# Reading the interface between an antibody Fv and a DUF4286 protein

The target is a DUF4286 family protein from Flavobacteriales. The site is a helical stretch and a neighboring strand, and the binder is an antibody Fv.

Target sequence: MISTMIIYNVTVSVDKSIVNDWLKWMRNDHVPEIISTKIFNKAQINRLITENDSGHTFAVSYSCKSMKDLHNYQVNYAPLLQQKHFKKFGDKAVAFRTIMEVIDIF

Starting design: VH: EVQLVQSGAEVKKPGSSVKVSCKASGGTFIDGSISWVRQAPGQGLEWMGAIFLGGDVTNYAQKFQGRVTITADESTSTAYMELSSLRSEDTAVYYCARIEFGLWYFAYWGQGTLVTVSS VL: NFMLTQPHSVSESPGKTVTISCTRSSGSIELYLVQWYQQRPGSAPTTVIYENDERPSGVPDRFSGSIDSSSNSASLTISGLKTEDEADYYCQSLELPKFHTIFGGGTKLTVL

Co-folded model of the target and the binder:
């Protein structure tokens, strides 16, 4: 049995002018490439729903089984994959990253 | 079987720059990362920054941001570290160290390069 | 940011056991991976422990690593001390999600 223990969450504030392009690229190119590393067993794109938000903030959550896997991703894949995102969207898609441990699932 | 061979010792004046080389052999140079770590006399190890070889992506410690430039030349399997606006407190042994693809620790270290900054 | 704090020096007699601590200033030590490096005088560092408790090939099994969540620290333990173990020892971890490398201040081990 293998369970998800770690969530690598990327919160992205996306400029209104590029949201559709960003979502298309995320779905068709970027998320598939991240999954292809074999580090993460699940990825999920969620739109944040908040008062006074433009509706263009997303949480992209990647699930893996251990901190060892996350270390591997951060050192070996993340620099190049983050560069691809920045080259394509620059300051129009600004990311903030957090790491979470799964405590319970009901 | 991976070996990292660094350029020789240098003596520099304050305000000048130094560029240290780190030639890799016995493995694949196109993957992984090269970090630069320095050690002042009698002091501990201090990480300066890294270059990620697959895309020439650099990451610098905040202390050195603006003064350090790390580059790599795939055709010669050589990484470089250039430190500008040298001061006497930059006197140190400068090491290159490699994290091979799929790892996250420094498996291989160069022999070190002594840089002395004095008037 | 976090710091890794080590004692400045430790000493012990040949044949005995020494433990070198590495205390993390923020964030739970159990959620991160700690590496240990040995540096003999005049030489480059070499890895003696990675992933908290794994040994690279060629490192004697008298070197061991551990994590203690209650003190928020990692430990390097060297049993059966030999005079050749006299060196400086550094712990290291990554600052995540940034991948900046953080070293501990170093511990000088003297074998008396």
């Amino acid at each position: 049995m293998i369970s998800t223990m770690i969530i690598y969450n990327v919160t992205v504030s996306v400029d209104k002018s590029i949201v559709n392009d960003w979502l298309k690229w995320m779905r068709n190119d970027h998320v598939p490439e991240i999954i292809s590393t074999k580090i993460f067993n699940k990825a999920q794109i969620n739109r944040l729903i908040t008062e006074n938000d433009s509706g263009h903030t997303f949480a992209v959550s990647y699930s893996c089984k251990s901190m060892k896997d996350l270390h591997n991703y951060q050192v070996n894949y993340a620099p190049l994959l983050q560069q691809k995102h920045f080259k394509k969207f620059g300051d129009k898609a600004v990311a903030f990253r957090t790491i979470m441990e799964v405590i319970d699932i009901f | 079987e991976v070996q990292l061979v660094q350029s020789g010792a240098e003596v520099k004046k304050p305000g000048s720059s130094v560029k240290v080389s780190c030639k890799a052999s016995g493995g694949t140079f196109i993957d992984g990362s090269i970090s630069w770590v320095r050690q002042a006399p009698g002091q501990g190890l201090e990480w300066m920054g890294a270059i990620f070889l697959g895309g020439d992506v650099t990451n610098y410690a905040q202390k050195f941001q603006g003064r350090v430039t790390i580059t790599a030349d795939e055709s010669t399997s050589t990484a470089y570290m250039e430190l500008s606006s040298l001061r006497s407190e930059d006197t140190a042994v400068y090491y290159c160290a490699r994290i091979e693809f799929g790892l996250w620790y420094f498996a291989y270290w160069g022999q070190g390069t002594l840089v002395t900054v004095s008037s | 940011n976090f710091m890794l704090t080590q004692p400045h020096s430790v000493s012990e007699s040949p044949g005995k056991t020494v433990t070198i601590s590495c205390t993390r200033s923020s964030g739970s030590i159990e959620l991160y991976l700690v590496q240990w490096y040995q540096q003999r005088p005049g030489s480059a560092p070499t890895t003696v422990i990675y992933e908290n408790d794994e040994r690279p090939s060629g490192v004697p099994d008298r070197f061991s690593g551990s994590i203690d969540s209650s003190s928020n620290s990692a430990s390097l333990t060297i049993s059966g001390l030999k005079t050749e173990d006299e060196a400086d020892y550094y712990c290291q971890s990554l600052e995540l999600p940034k991948f900046h490398t953080i070293f501990g201040g170093g511990t000088k081990l003297t074998v008396l």

Every structure and outcome here comes from computed predictions, not from measurement. Binder residues are marked HC (heavy chain) or LC (light chain) and numbered sequentially along each chain. Each step mutates the working design, the best one so far, and is compared with it.

## Step 1

Problem: HC G54, in CDR-H2, only grazes target L80. What does HC G54->I do?

Solution: Predicted affinity is higher, and the mutation is kept. The isoleucine also just brushes target L80, while HC F52 gains target N76 and HC V57 loses target L80. The benefit may come from the loop settling differently.

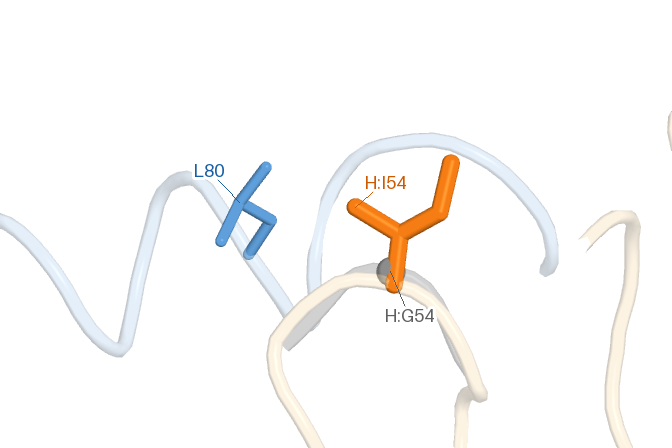
HC G54->I beside target L80, with the old residue in gray, the new one in orange and the target in blue. Throughout, dashed lines are the polar contacts of just the one model drawn; the text counts only contacts that most of the models share.

## Step 2

Problem: LC Y32, in CDR-L1, rests against target M67. How does LC Y32->Q fare?

Solution: Computed binding is about the same, so tyrosine stays. Glutamine makes no lasting target contact, and target I99 passes from LC P97 to LC L96. The ring's contact with the methionine seems to contribute little.

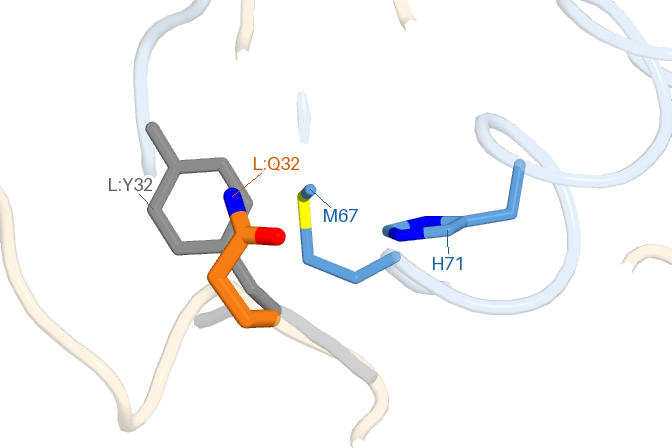
LC Y32->Q with target M67 and H71.

## Step 3

Problem: HC V57, in CDR-H2, lies against target P79 and Q83. What follows from HC V57->Y?

Solution: A large predicted loss follows, and valine stays. The variant has no reliably modelled binding position, so its contacts cannot be read. Plausibly, a tyrosine ring is too big to sit this close to the helix.

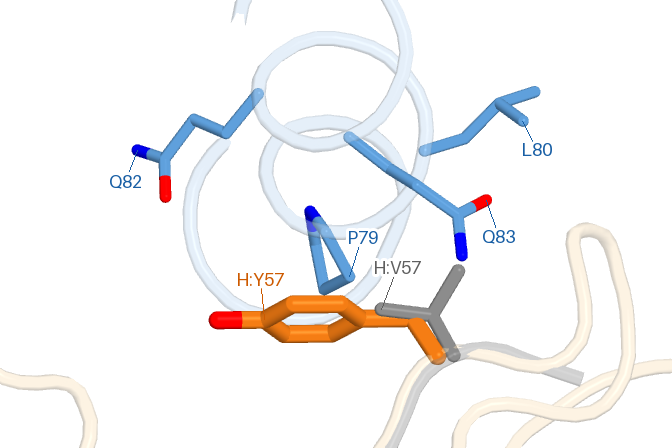
HC V57->Y with target P79, L80, Q82 and Q83.

## Step 4

Problem: HC V57 touches target P79 and Q83, and LC L31, in CDR-L1, touches target M67. What happens with HC V57->T / LC L31->F?

Solution: Predicted affinity is far lower, and neither mutation is kept. No dependable complex emerges. Threonine is close to valine in size but puts a hydroxyl where a nonpolar group may be needed, although the phenylalanine could equally be responsible.

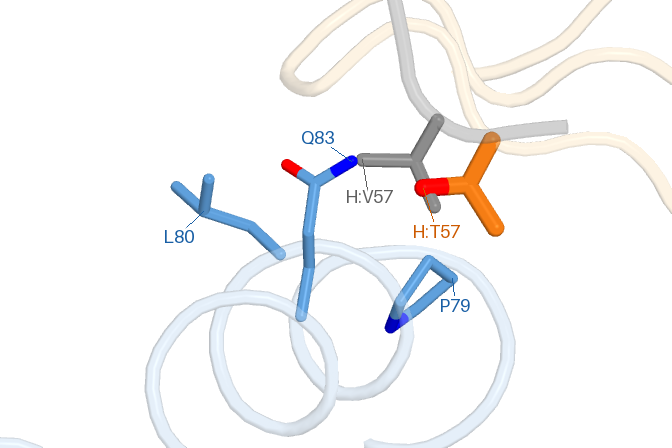
HC V57->T with target P79, L80 and Q83.

## Step 5

Problem: LC E51, in CDR-L2, sits against target K68 and forms a salt bridge with it. What should we expect from LC E51->W?

Solution: Computed binding goes down sharply, so glutamate remains. The Fv can no longer be placed with confidence. Tryptophan cannot form a salt bridge, but that need not be the cause: its bulky double ring may simply not fit here.

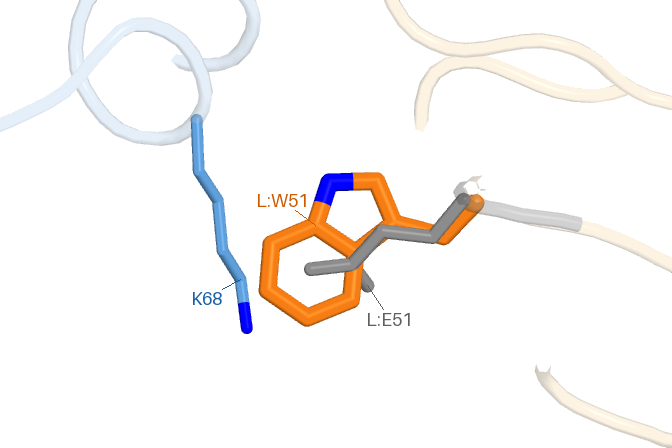
LC E51->W near target K68, with the variant overlaid on the earlier design's pose.

## Step 6

Problem: Return to LC L31, which leans on target M67. Where does LC L31->Y lead?

Solution: Predicted affinity increases greatly, and the tyrosine joins the working design. It keeps target M67 and also reaches target E101 on the strand, with both packing and a hydrogen bond. HC F52 loses target N76, and LC Y32 loses target M67. Spanning helix and strand probably helps, though this does not show that the hydrogen bond is needed.

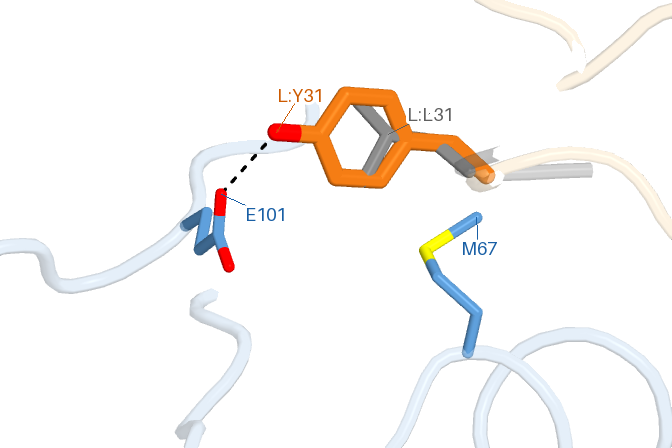
LC L31->Y with target M67 and E101.

## Step 7

Problem: In the working design, LC F99 of CDR-L3 contacts target V75. How does LC F99->R compare?

Solution: The mutation is predicted to strengthen binding and is carried forward. Arginine lies along target Q74 and P79 and hydrogen-bonds to target Q74 and Q82. HC F52 regains target N76, while HC I99 loses target V75 and LC L33 loses a backbone hydrogen bond with target H71. A long hydrogen-bond donor likely suits these glutamines better than a nonpolar ring does.

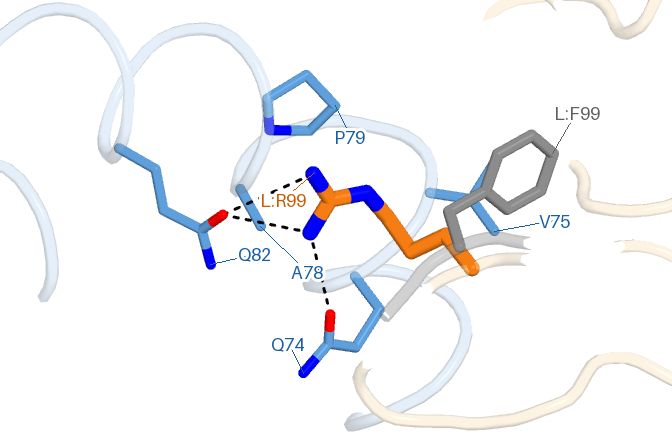
LC F99->R with target Q74, V75, A78, P79 and Q82.

## Step 8

Problem: LC L96, also in CDR-L3, nestles against target H71 and Q74. What does LC L96->F bring?

Solution: Predicted affinity decreases, and leucine stays. Phenylalanine touches the same residues, but LC R99 loses its hydrogen bond to target Q74. The larger ring may disturb its neighbor without adding anything itself.

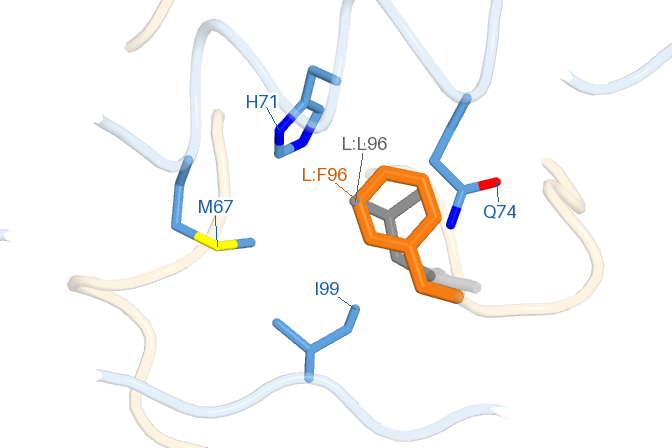
LC L96->F with target M67, H71, Q74 and I99.

## Step 9

Problem: HC F52, in CDR-H2, covers target N76 and P79, while LC L33, in CDR-L1, meets target K68 and H71. What is the effect of HC F52->D / LC L33->Y?

Solution: The pair is predicted to weaken binding severely and is dropped. There is no trustworthy complex to inspect. Aspartate may bury a charge where a ring used to pack, or tyrosine may crowd the helix, and this step cannot separate the two.

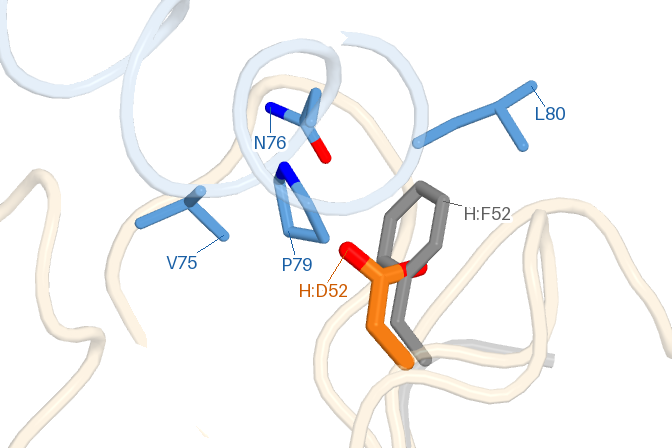
HC F52->D with target V75, N76, P79 and L80, the variant overlaid on the earlier design's pose.

## Step 10

Problem: HC L103, in CDR-H3, makes a backbone hydrogen bond to target N76, and LC P97, in CDR-L3, touches target R97 and I99. How does HC L103->N / LC P97->Y turn out?

Solution: Computed binding goes up, and both mutations are kept. Asparagine preserves the backbone bond. Tyrosine stretches across target R97, T98 and I99 and hydrogen-bonds to the backbone of that isoleucine.

Nearby, LC L96 gains target I99 and a backbone bond with target Q74, and LC L33 recovers its bond with target H71. HC W104 loses target H71, and LC R99 its bond to target Q74. The strand contacts are a likely cause, but this step alone cannot assign credit.

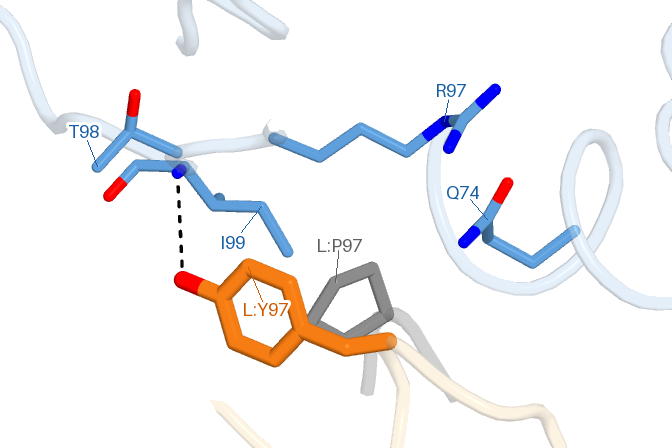
LC P97->Y with target Q74, R97, T98 and I99.

## Step 11

Problem: HC N103 holds target N76 through a backbone hydrogen bond. What happens when HC N103->L restores the earlier residue?

Solution: Predicted affinity is essentially unchanged, so asparagine stays. Leucine makes the same bond, which requires no particular side chain. This points to LC Y97 as the source of the predicted gain in step 10.

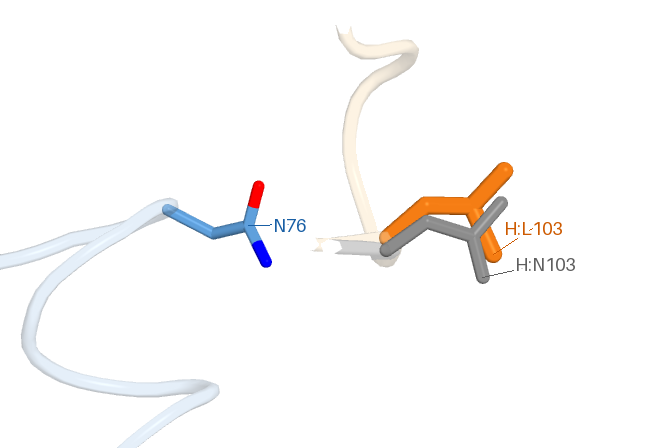
HC N103->L with target N76.

## Step 12

Problem: LC Y31 touches target M67 and hydrogen-bonds to target E101, while LC E51 pairs with the charge of target K68. What comes of LC Y31->S / LC E51->Y?

Solution: Computed binding holds roughly level, and the working design stands. Serine only skims target M67 and H71, and the new tyrosine rests on target K68 without a salt bridge. HC W104 picks up target H71 and LC Y32 picks up target M67, while LC L33 loses its backbone bond. The new packing may offset the losses, but the contacts do not fully explain the result.

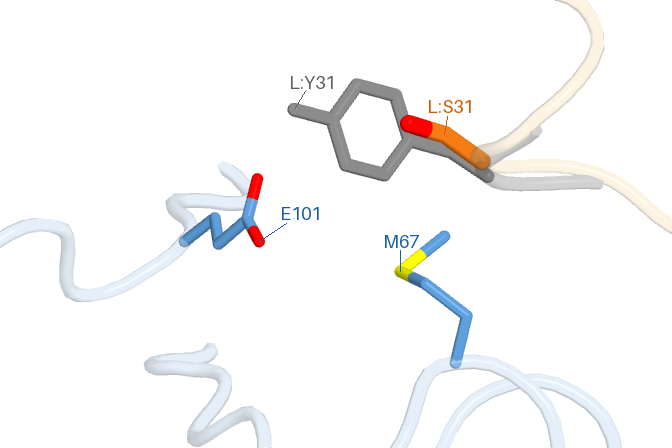
LC Y31->S with target M67 and E101.

## Step 13

Problem: LC Y31 spans target M67 and E101, and LC Y97 lies along target R97, T98 and I99. What about LC Y31->L / LC Y97->S?

Solution: The result is a predicted loss, so both tyrosines stay. Leucine reaches only target M67, and serine makes faint contact with target Q74. The surrounding contacts of HC W104, LC Y32 and LC L33 shift as in step 12, and LC L96 adds target L70. Giving up both tyrosines' strand contacts probably explains the decline, though each one's share is unknown.

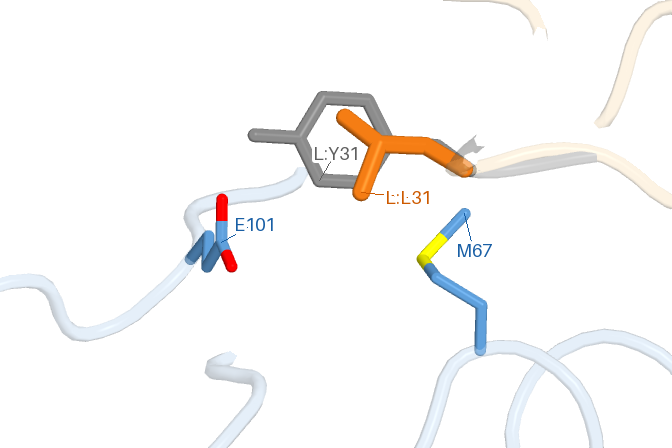
LC Y31->L with target M67 and E101.

## Step 14

Problem: HC W104, in CDR-H3, presses on target K68, N72 and V75. What does HC W104->M change?

Solution: This is a predicted gain, and methionine is adopted. It keeps those contacts and adds target H71, although LC L33 loses its backbone bond to that histidine. A flexible nonpolar chain may follow the helix surface better than a rigid ring.

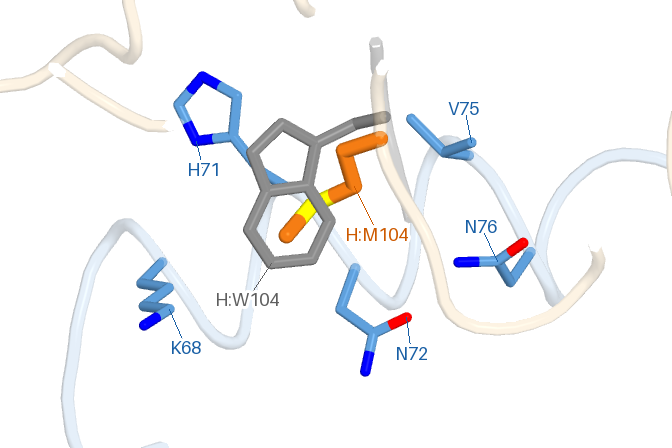
HC W104->M with target K68, H71, N72, V75 and N76.

## Step 15

Problem: LC Y31 lies against target M67 and E101, hydrogen-bonding to the latter. How does LC Y31->W fare?

Solution: Predicted affinity is about equal, and tyrosine remains. Tryptophan covers both residues without the hydrogen bond, which suggests that broad aromatic packing can serve as well.

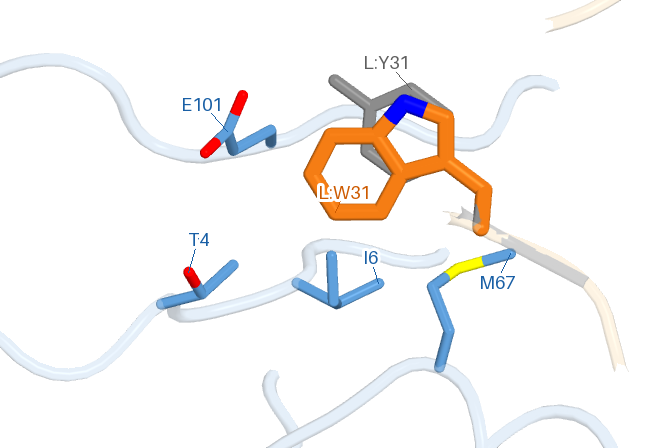
LC Y31->W with target T4, I6, M67 and E101.

## The resulting design

The best design carries HC G54->I / HC L103->N / HC W104->M / LC L31->Y / LC P97->Y / LC F99->R. Its predicted affinity is far higher than that of the start, and its interface is modelled with confidence.

Final design: VH: EVQLVQSGAEVKKPGSSVKVSCKASGGTFIDGSISWVRQAPGQGLEWMGAIFLIGDVTNYAQKFQGRVTITADESTSTAYMELSSLRSEDTAVYYCARIEFGNMYFAYWGQGTLVTVSS VL: NFMLTQPHSVSESPGKTVTISCTRSSGSIEYYLVQWYQQRPGSAPTTVIYENDERPSGVPDRFSGSIDSSSNSASLTISGLKTEDEADYYCQSLELYKRHTIFGGGTKLTVL

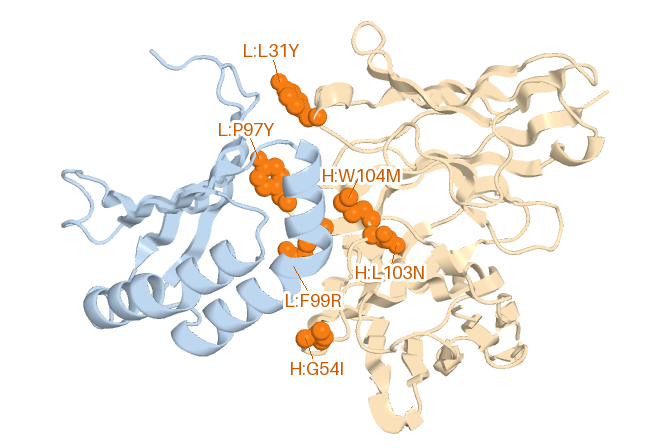
The whole final complex, with the target in pale blue, the binder in pale orange and side chains that differ from the start as orange spheres.

## What does this target want from a binder?

The predictions favor a binder that covers the helical stretch and reaches onto the strand. Tyrosine or tryptophan at LC 31 spans target M67 and E101, and tyrosine at LC 97 lies along target R97 to I99, bonding to the backbone.

Along the helical stretch, they favor flexible methionine at HC 104, arginine at LC 99 for the target's glutamines, and isoleucine over glycine at HC 54, beside target L80. CDR-H3 holds target N76 through backbone bonds, so HC 103 accepts leucine or asparagine.

The predictions argue against tyrosine at HC 57, phenylalanine at LC 96 and tryptophan at LC 51, where valine, leucine and glutamate respectively do better. The salt bridge to target K68 was nevertheless replaceable in one paired change. The combinations HC V57->T / LC L31->F and HC F52->D / LC L33->Y are also best avoided, though neither predicted loss can be pinned on a single mutation.